The starting design is an antibody Fv set against the DUF3791 domain-containing protein from Catonella. Its heavy chain sits mainly over a target loop and the helical residues beside it, while its light chain rests against a helix.

Target: MNAHPILLQKKYARIVVSYAKERNKTVEEALDYFYHSIVYTLMSKGISDMHCMSDAYLVEELILRENEPNRIPRKDE

Starting design: VH: QVQLVQSGAEVKKPGSSVKVSCKASGYTFTNHEIHWVRQAPGQGLEWIGYIAPAYGSAEYNQNFKDKATITADESTNTAYMELSSLRSEDTAFYFCARLRVDDAYWGQGTTVTVSS VL: DIQLTQSPSSLSASVGDRVTMSCKSSQSLYDSELKQNLLAWYQQKPGKAPKLLIYWASSLQSGVPSRFSGSGSGTDFTLTISSLQPEDIATYYCHQFSSGYTFGGGTKLEIK

A model of the two together, with the target as the first chain:
Amino acid sequence: MNAHPILLQKKYARIVVSYAKERNKTVEEALDYFYHSIVYTLMSKGISDMHCMSDAYLVEELILRENEPNRIPRKDE
Amino acid sequence: QVQLVQSGAEVKKPGSSVKVSCKASGYTFTNHEIHWVRQAPGQGLEWIGYIAPAYGSAEYNQNFKDKATITADESTNTAYMELSSLRSEDTAFYFCARLRVDDAYWGQGTTVTVSS
Amino acid sequence: DIQLTQSPSSLSASVGDRVTMSCKSSQSLYDSELKQNLLAWYQQKPGKAPKLLIYWASSLQSGVPSRFSGSGSGTDFTLTISSLQPEDIATYYCHQFSSGYTFGGGTKLEIK
């Protein structure tokens, strides 16, 4: 997997901030949640095209996983 | 519905090049990698590489780094694979594919025949 | 590089038989963060593109008959057809996506 490292880092930052805003969390809380999530693991390993998915898609995956942390990613159809 | 439609069959002479296209529809083109896989006659599947259009970057199987160049055009939702310095052993079916863990879509395949 | 070795390379069986085929990986495909094996099984019928059957080593793809199942973990994986049907004539490939994207050499299944 060879995503553009700087672009991916910027994407992580956008996702954390967007998630924090949508769920009314501190950035610190959102950061901790994101980096321990399966979403981050899938993105960083480039599995299921997660690193390519839109910011909105990925924020929704984080929300859906609040109660199902290991769910299978939604199909993009 | 997700669809990958490839360009038609090619017959080429050794030493030339070929560019195969893969037009994607039915999904957001930049949300997914497009992979290329070949299958020589009577042989198995061999992964060539992929492009991630969102990042404008391609990754290659080491065996194909000097053979294949994978690109994408976001304005036409089309991925391309160019094969250079063709030899007879490059004769194969070439597939493009969108490969997720739980979902896979394949193009119809493009025959590339290399003969003198 | 992760190498996948499939056995047998070809297999002949009768309709109704239970069929098993093996895929062995040179490295473990288990991911402890995902708690999943990064292996899939594809079916390829003559003249057609491959079709996804099994993902995460054991999860059945939608629309695939329940007679197909996948098992195994780490380096040793098995695809099983519980009762072989005529339409199951195909070559079966395992595929790993742990490091790179590798296909096994395939198992060609024929009906006696």
């Amino acid at each position: 997997m060879n995503a553009h490292p700087i672009l991916l880092q910027k994407k992580y930052a956008r996702i954390v901030v967007s998630y924090a805003k949508e769920r009314n969390k501190t950035v610190e809380e959102a950061l901790d949640y994101f980096y321990h999530s399966i979403v981050y693991t899938l993105m960083s390993k480039g599995i299921s095209d997660m690193h390519c998915m839109s910011d909105a898609y990925l924020v929704e995956e984080l929300i859906l996983r609040e109660n199902e942390p290991n769910r299978i990613p939604r199909k993009d159809e | 519905q997700v669809q990958l439609v490839q360009s038609g069959a090619e017959v080429k002479k050794p030493g030339s090049s070929v560019k195969v296209s893969c037009k994607a529809s039915g999904y957001t083109f930049t949300n997914h990698e497009i992979h290329w896989v070949r299958q020589a006659p009577g042989q198995g599947l061999e992964w060539i590489g992929y492009i991630a259009p969102a990042y404008g970057s391609a990754e290659y199987n080491q065996n194909f780094k000097d053979k294949a160049t994978i690109t994408a055009d976001e304005s036409t939702n089309t991925a391309y694979m160019e094969l250079s310095s063709l030899r007879s052993e490059d004769t194969a079916f070439y597939f493009c594919a969108r490969l997720r863990v739980d979902d896979a879509y394949w193009g119809q395949g493009t025959t590339v025949t290399v003969s003198s | 590089d992760i190498q996948l070795t499939q056995s047998p390379s070809s297999l002949s069986a009768s309709v109704g038989d239970r069929v098993t085929m093996s895929c062995k990986s040179s490295q473990s495909l288990y991911d402890s963060e995902l708690k999943q094996n990064l292996l899939a099984w594809y079916q390829q019928k003559p003249g057609k593109a491959p079709k996804l059957l099994i993902y995460w080593a054991s999860s059945l793809q939608s629309g695939v008959p329940s007679r197909f199942s996948g098992s195994g973990s780490g380096t040793d994986f098995t695809l099983t057809i519980s009762s072989l049907q005529p339409e199951d004539i195909a070559t079966y490939y395992c595929h790993q996506f742990s490091s790179g994207y590798t296909f096994g050499g395939g198992t060609k299944l024929e009906i006696k």

Numbering is sequential along each chain. Heavy-chain His32, Glu33 and Arg100 gather around target Asp49, and heavy-chain Tyr55 lies against target Ala3, His4, Leu7, His51 and Cys52. Light-chain Asp31 and Glu33 form salt bridges with target Lys45, near where light-chain Leu34 meets the helix. All structures and outcomes are computed rather than measured, with each effect judged by how a structure prediction model scores the interface.

## Variant 1

Q: What happens on mutating heavy-chain asparagine 31 to aspartate, alanine 58 to serine and aspartate 102 to glutamate?

A: The variant is superior by the score and becomes the parent sequence. Heavy-chain Asp31 stays against target Met53 but loses the hydrogen bond to target Asp76, while position 58 has no steady contact either way. The longer heavy-chain Glu102 trades packing on target Lys75 for a hydrogen bond to target Ser48, and heavy-chain Arg100 adds contacts with target Ser48 and Met53. No single mutation can be credited.

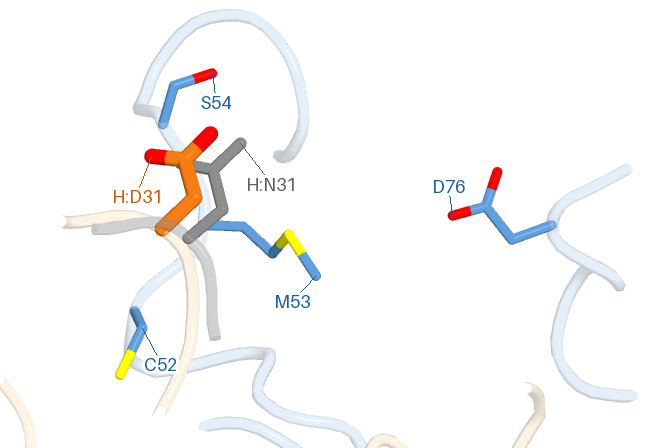
Heavy-chain asparagine 31 (gray) to aspartate (orange), with target Cys52, Met53, Ser54 and Asp76 in blue. The close-ups each come from a single predicted structure, whose polar contacts are dashed; some don't hold up in repeat predictions, and the text doesn't count them.

## Variant 2

Q: How does heavy-chain glutamate 33 to leucine fare?

A: By the score, it is far inferior to the parent sequence. Glutamate hydrogen-bonds to target His51, despite sitting near the like charge of target Asp49. Leucine lies against target Met53 instead, the pose shifts, and heavy-chain His32 loses its hold on target Asp49. The polar contact probably does more to position the loop than the charge repulsion does to disturb it.

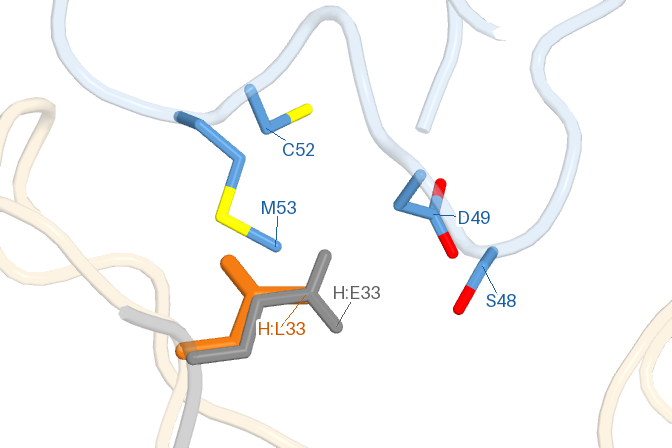
Heavy-chain glutamate 33 to leucine, with target Ser48, Asp49, Cys52 and Met53.

## Variant 3

Q: What follows from heavy-chain aspartate 103 to glutamine?

A: This mutation is far inferior by the score. Aspartate only grazes target Asp76, whereas glutamine packs against target Lys75 and Asp76 and hydrogen-bonds to the latter's backbone. Meanwhile, target Ser48 loses a hydrogen bond from heavy-chain Arg100 and packing from heavy-chain Val101. The new contacts seem to come at the expense of more valuable ones.

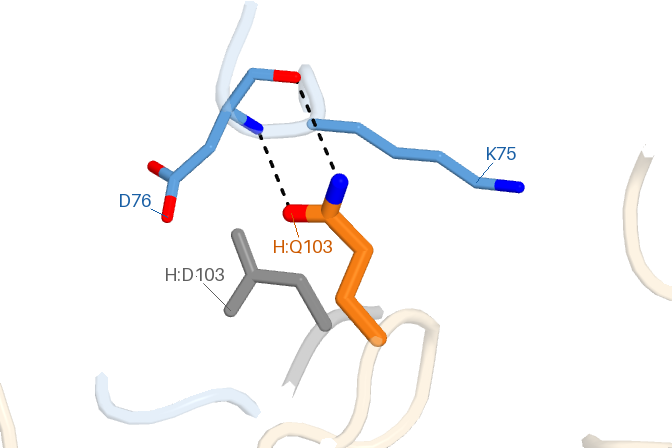
Heavy-chain aspartate 103 to glutamine, beside target Lys75 and Asp76.

## Variant 4

Q: What does light-chain tryptophan 56 to leucine do?

A: The result is far inferior by the score, and the complex can no longer be placed with confidence. Tryptophan only brushes target Ile47 in the parent sequence, so its contacts do not explain so large an effect. Its broad ring may support neighbouring antibody loops.

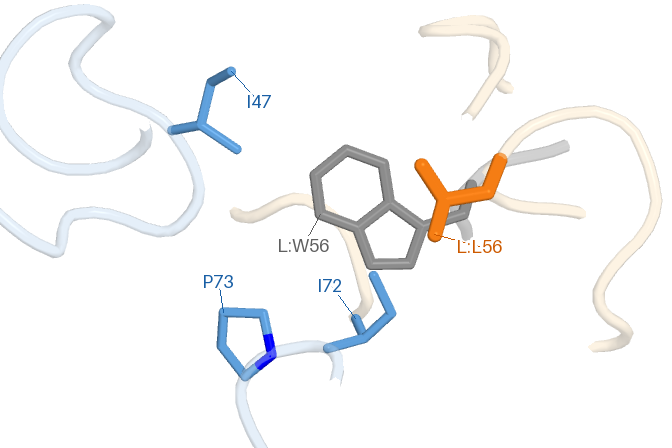
Light-chain tryptophan 56 to leucine, with target Ile47, Ile72 and Pro73.

## Variant 5

Q: How do heavy-chain aspartate 31 to asparagine, glutamate 33 to leucine and arginine 100 to proline fare together?

A: They are far inferior by the score and yield no reliable pose. The arginine hydrogen-bonds to target Ser48 and Tyr57 and lies against target Asp49 and Met53. Proline cannot donate such bonds, and it restricts the backbone. However, the leucine is already very costly alone, so the proline's share is unknown. The asparagine simply restores a starting residue.

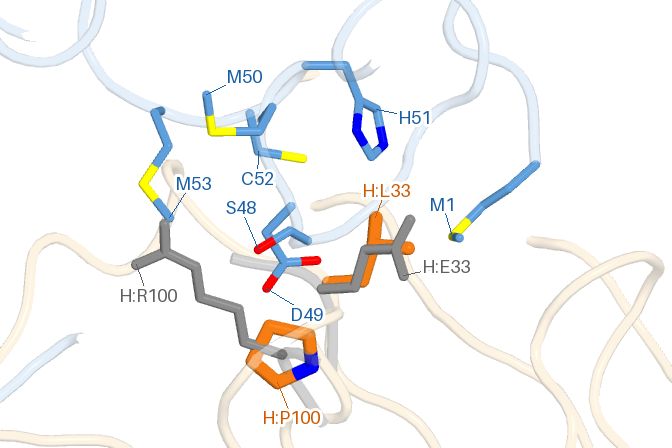
Heavy-chain arginine 100 to proline and glutamate 33 to leucine, with target Met1 and Ser48 through Met53.

## Variant 6

Q: What is the effect of heavy-chain histidine 32 to methionine?

A: Methionine is far inferior by the score, leaving the placement uncertain. Histidine hydrogen-bonds to target Asp49 and nestles against both it and target Met53. A flexible, nonpolar side chain offers that carboxylate no hydrogen bond, which plausibly accounts for the drop.

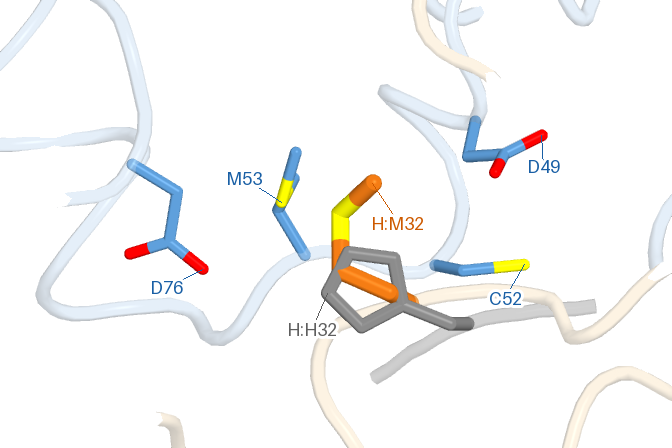
Heavy-chain histidine 32 to methionine, near target Asp49, Cys52, Met53 and Asp76.

## Variant 7

Q: What comes of heavy-chain glutamate 102 to valine, with light-chain glutamine 36 to valine and serine 62 to tryptophan?

A: By the score, the combination is far inferior, and no dependable pose emerges. Valine cannot reproduce the glutamate's hydrogen bond to target Ser48. Neither light-chain position steadily touches the target in the parent sequence, but either could act indirectly, so the cause remains open.

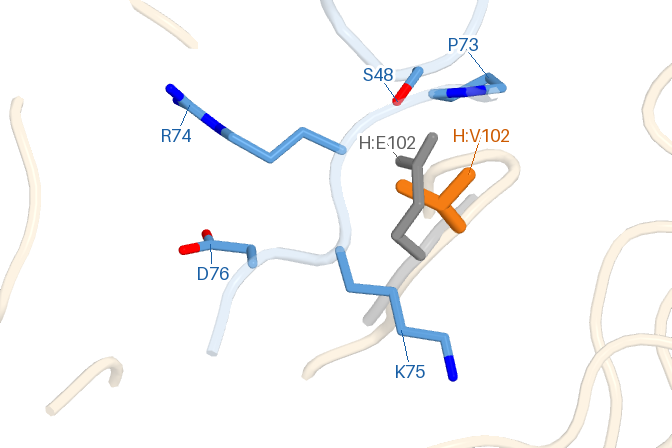
Heavy-chain glutamate 102 to valine, with target Ser48 and Pro73 through Asp76.

## Variant 8

Q: How does light-chain glutamate 33 to aspartate compare?

A: The two are about level by the score, and the parent sequence stays. The shorter aspartate keeps the salt bridge to target Lys45 but gives up packing against target Thr41. Charge appears to matter more than reach here.

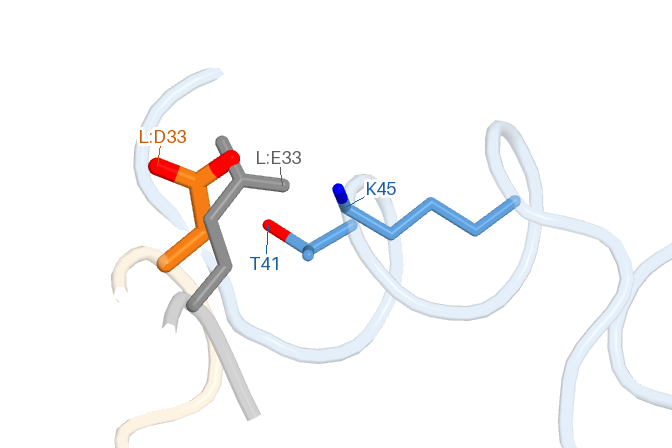
Light-chain glutamate 33 to aspartate, beside target Thr41 and Lys45.

## Variant 9

Q: What does light-chain glutamine 61 to aspartate do?

A: Aspartate is superior by the score and is carried forward. Glutamine has no lasting target contact, while the new carboxylate forms a salt bridge with target Lys75, a likely source of the gain. Heavy-chain Glu102 also settles against target Arg74 and Lys75, and light-chain Gln36 against target Ile72, although heavy-chain Arg100 loses its hydrogen bond to target Tyr57.

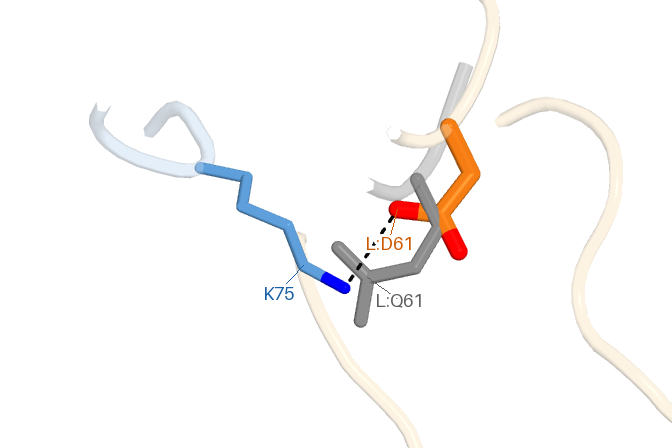
Light-chain glutamine 61 to aspartate, with target Lys75.

## Variant 10

Q: What follows from light-chain leucine 34 to aspartate?

A: The variant is far inferior by the score and has no trustworthy pose. Leucine covers target Ile38, Thr41 and Leu42, a largely nonpolar helix face. A carboxylate there would have to shed water without gaining a charged partner, which is probably the penalty.

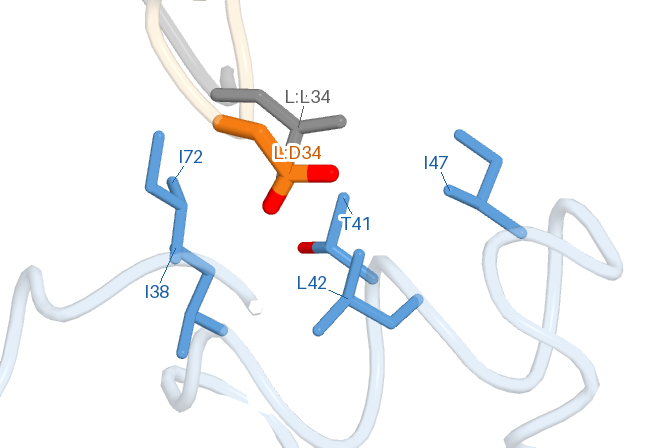
Light-chain leucine 34 to aspartate, near target Ile38, Thr41 and Leu42.

## Variant 11

Q: How does heavy-chain tyrosine 50 to serine fare?

A: Superior by the score, this variant becomes the parent sequence. Tyrosine hydrogen-bonds to the backbone of target Asn2, whereas serine engages that residue through both backbone and side-chain hydrogen bonds. Heavy-chain Ala52 now touches target Asn2, and heavy-chain Ser57 bonds to the backbone of target Ala3. Removing the ring apparently lets the target's N-terminus lie closer.

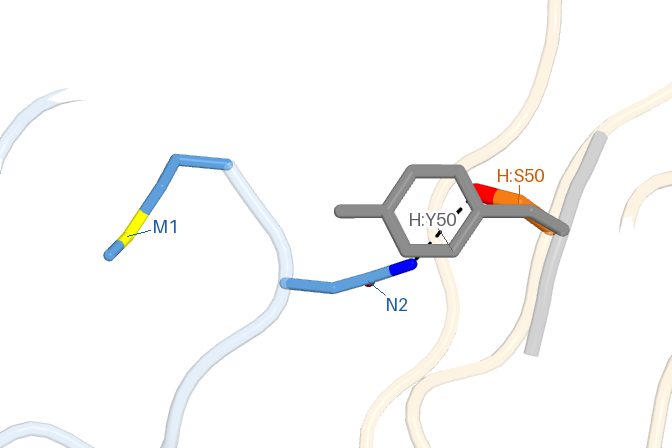
Heavy-chain tyrosine 50 to serine, beside target Met1 and Asn2.

## Variant 12

Q: What is the effect of heavy-chain arginine 98 to tyrosine?

A: The score is essentially unchanged, and the mutation is not kept. Arginine only skims target Asp49, and tyrosine finds no steady partner. Elsewhere, gains and losses may cancel: for example, heavy-chain Asp103 gains a salt bridge to target Lys75, while heavy-chain Arg100 stops packing against target Asp49.

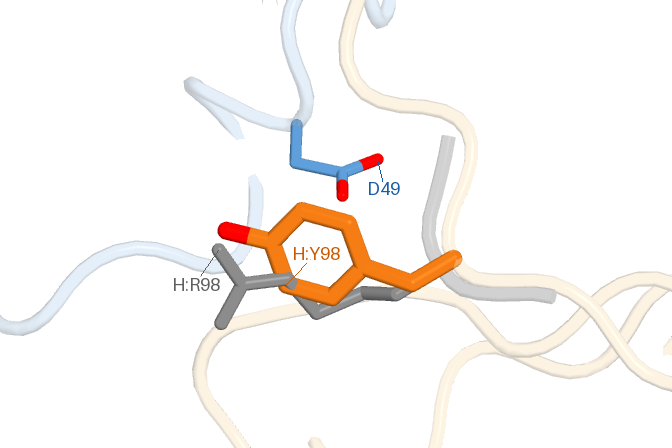
Heavy-chain arginine 98 to tyrosine, with target Asp49.

## Variant 13

Q: How does light-chain leucine 34 to isoleucine compare?

A: It is roughly equivalent by the score, so leucine stays. Isoleucine covers the same target residues, Ile38, Thr41 and Leu42, although some heavy-chain contacts with target Ser48 and Lys75 lapse. Taken with the aspartate variant, this suggests that the site needs nonpolar bulk more than an exact shape.

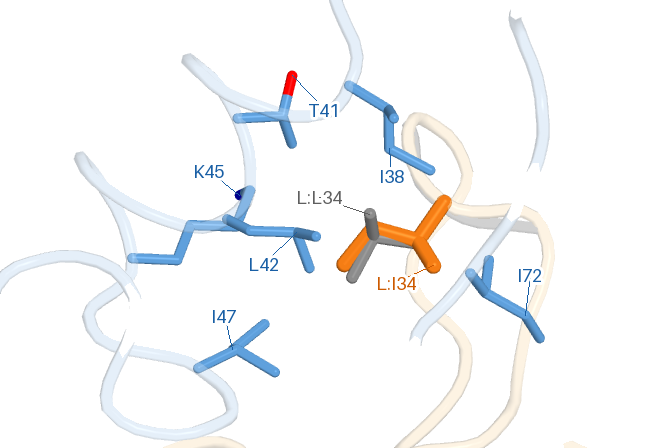
Light-chain leucine 34 to isoleucine, near target Ile38, Thr41 and Leu42.

## Variant 14

Q: What happens on mutating heavy-chain glutamate 33 to asparagine, serine 57 to aspartate and glutamate 102 to aspartate?

A: This set is far inferior by the score. Heavy-chain Asn33 hydrogen-bonds to target Asp49 but lets go of target His51. Heavy-chain Asp57 loses the bond to target Ala3, and heavy-chain Asp102 no longer holds target Ser48 or Pro73 through Lys75. The pose shifts, parting heavy-chain His32 from target Asp49. With so much changing, no one mutation can be blamed.

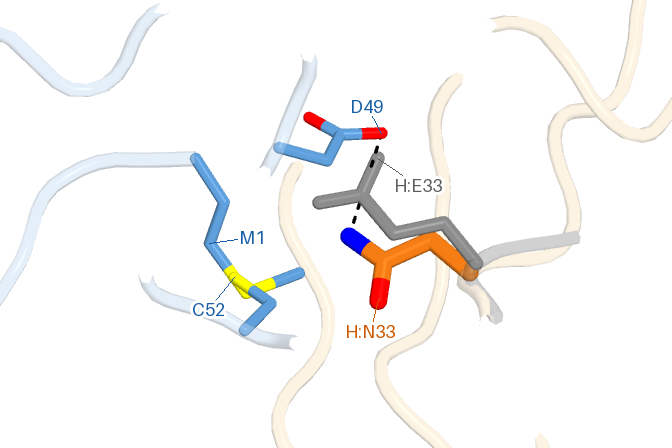
Heavy-chain glutamate 33 to asparagine, with target Met1, Asp49 and Cys52.

## Variant 15

Q: What comes of heavy-chain glutamate 33 to proline, serine 58 to alanine and glutamate 102 to aspartate?

A: Together they are far inferior by the score, with no convincing placement. The latter two restore starting residues, at positions now bonded to target Asn2 and Ser48 respectively. Proline lacks both a backbone amide hydrogen and a carboxylate, so it would probably forfeit the bonds to target Asp49 and His51. It is a likely contributor, though it is not tested alone.

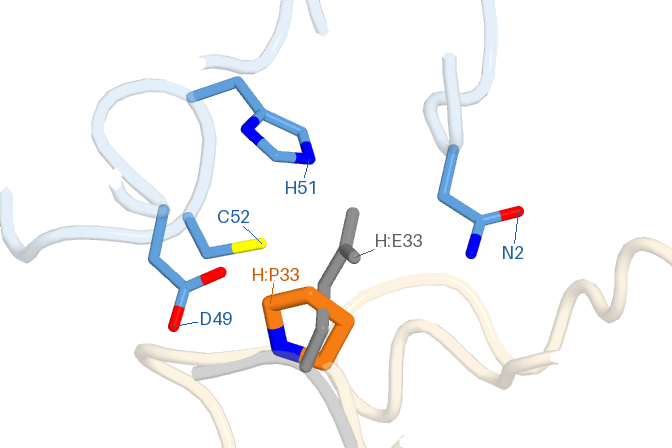
Heavy-chain glutamate 33 to proline, with target Asn2, Asp49, His51 and Cys52.

## Variant 16

Q: What does heavy-chain serine 58 to leucine do?

A: Leucine is inferior by the score. This position's backbone hydrogen bond to target Asn2 disappears, as do the contacts that heavy-chain Ser50 and Ala52 make with that residue. Since the serine bonds through its backbone, the bulkier side chain may act by disturbing the local loop shape.

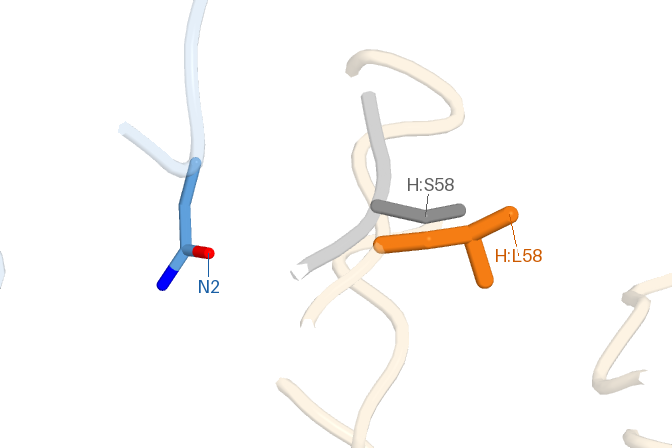
Heavy-chain serine 58 to leucine, beside target Asn2.

## What the predictions favor

The best design is variant 11, far superior to the start by the score and with a confidently predicted interface. It carries heavy-chain Asp31, Ser50, Ser58 and Glu102, plus light-chain Asp61.

Final design: VH: QVQLVQSGAEVKKPGSSVKVSCKASGYTFTDHEIHWVRQAPGQGLEWIGSIAPAYGSSEYNQNFKDKATITADESTNTAYMELSSLRSEDTAFYFCARLRVEDAYWGQGTTVTVSS VL: DIQLTQSPSSLSASVGDRVTMSCKSSQSLYDSELKQNLLAWYQQKPGKAPKLLIYWASSLDSGVPSRFSGSGSGTDFTLTISSLQPEDIATYYCHQFSSGYTFGGGTKLEIK

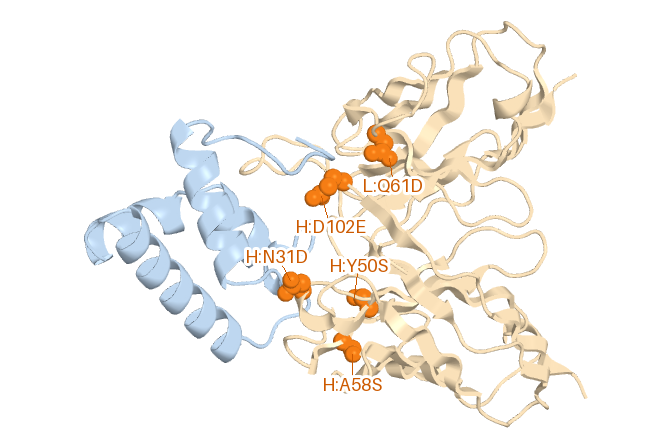
The final complex, with the target pale blue, the binder pale orange and side chains that differ from the start as orange spheres.

The predictions favor a polar core around target Ser48, Asp49 and His51, served by heavy-chain His32, Glu33, Arg100 and Glu102. Single mutations support hydrogen-bonding side chains at the first two positions, while the case for the other two rests on contacts and combined mutations. At the target's N-terminus, small polar residues are preferred at heavy-chain 50 and 58. Nearby heavy-chain Tyr55 supplies broad aromatic packing, though it is never varied.

On the light chain, the modelled interface calls for leucine or isoleucine at 34 against the nonpolar helix face, and tryptophan at 56, which ends up against target Ile72 and Pro73. Acidic side chains suit the target's lysines, with light-chain 31 and 33 facing Lys45 and light-chain 61 facing Lys75.

The predictions argue against a carboxylate on the nonpolar patch, nonpolar replacements in the polar core, bulk beside target Asn2, and new peripheral contacts that cost the hold on target Ser48.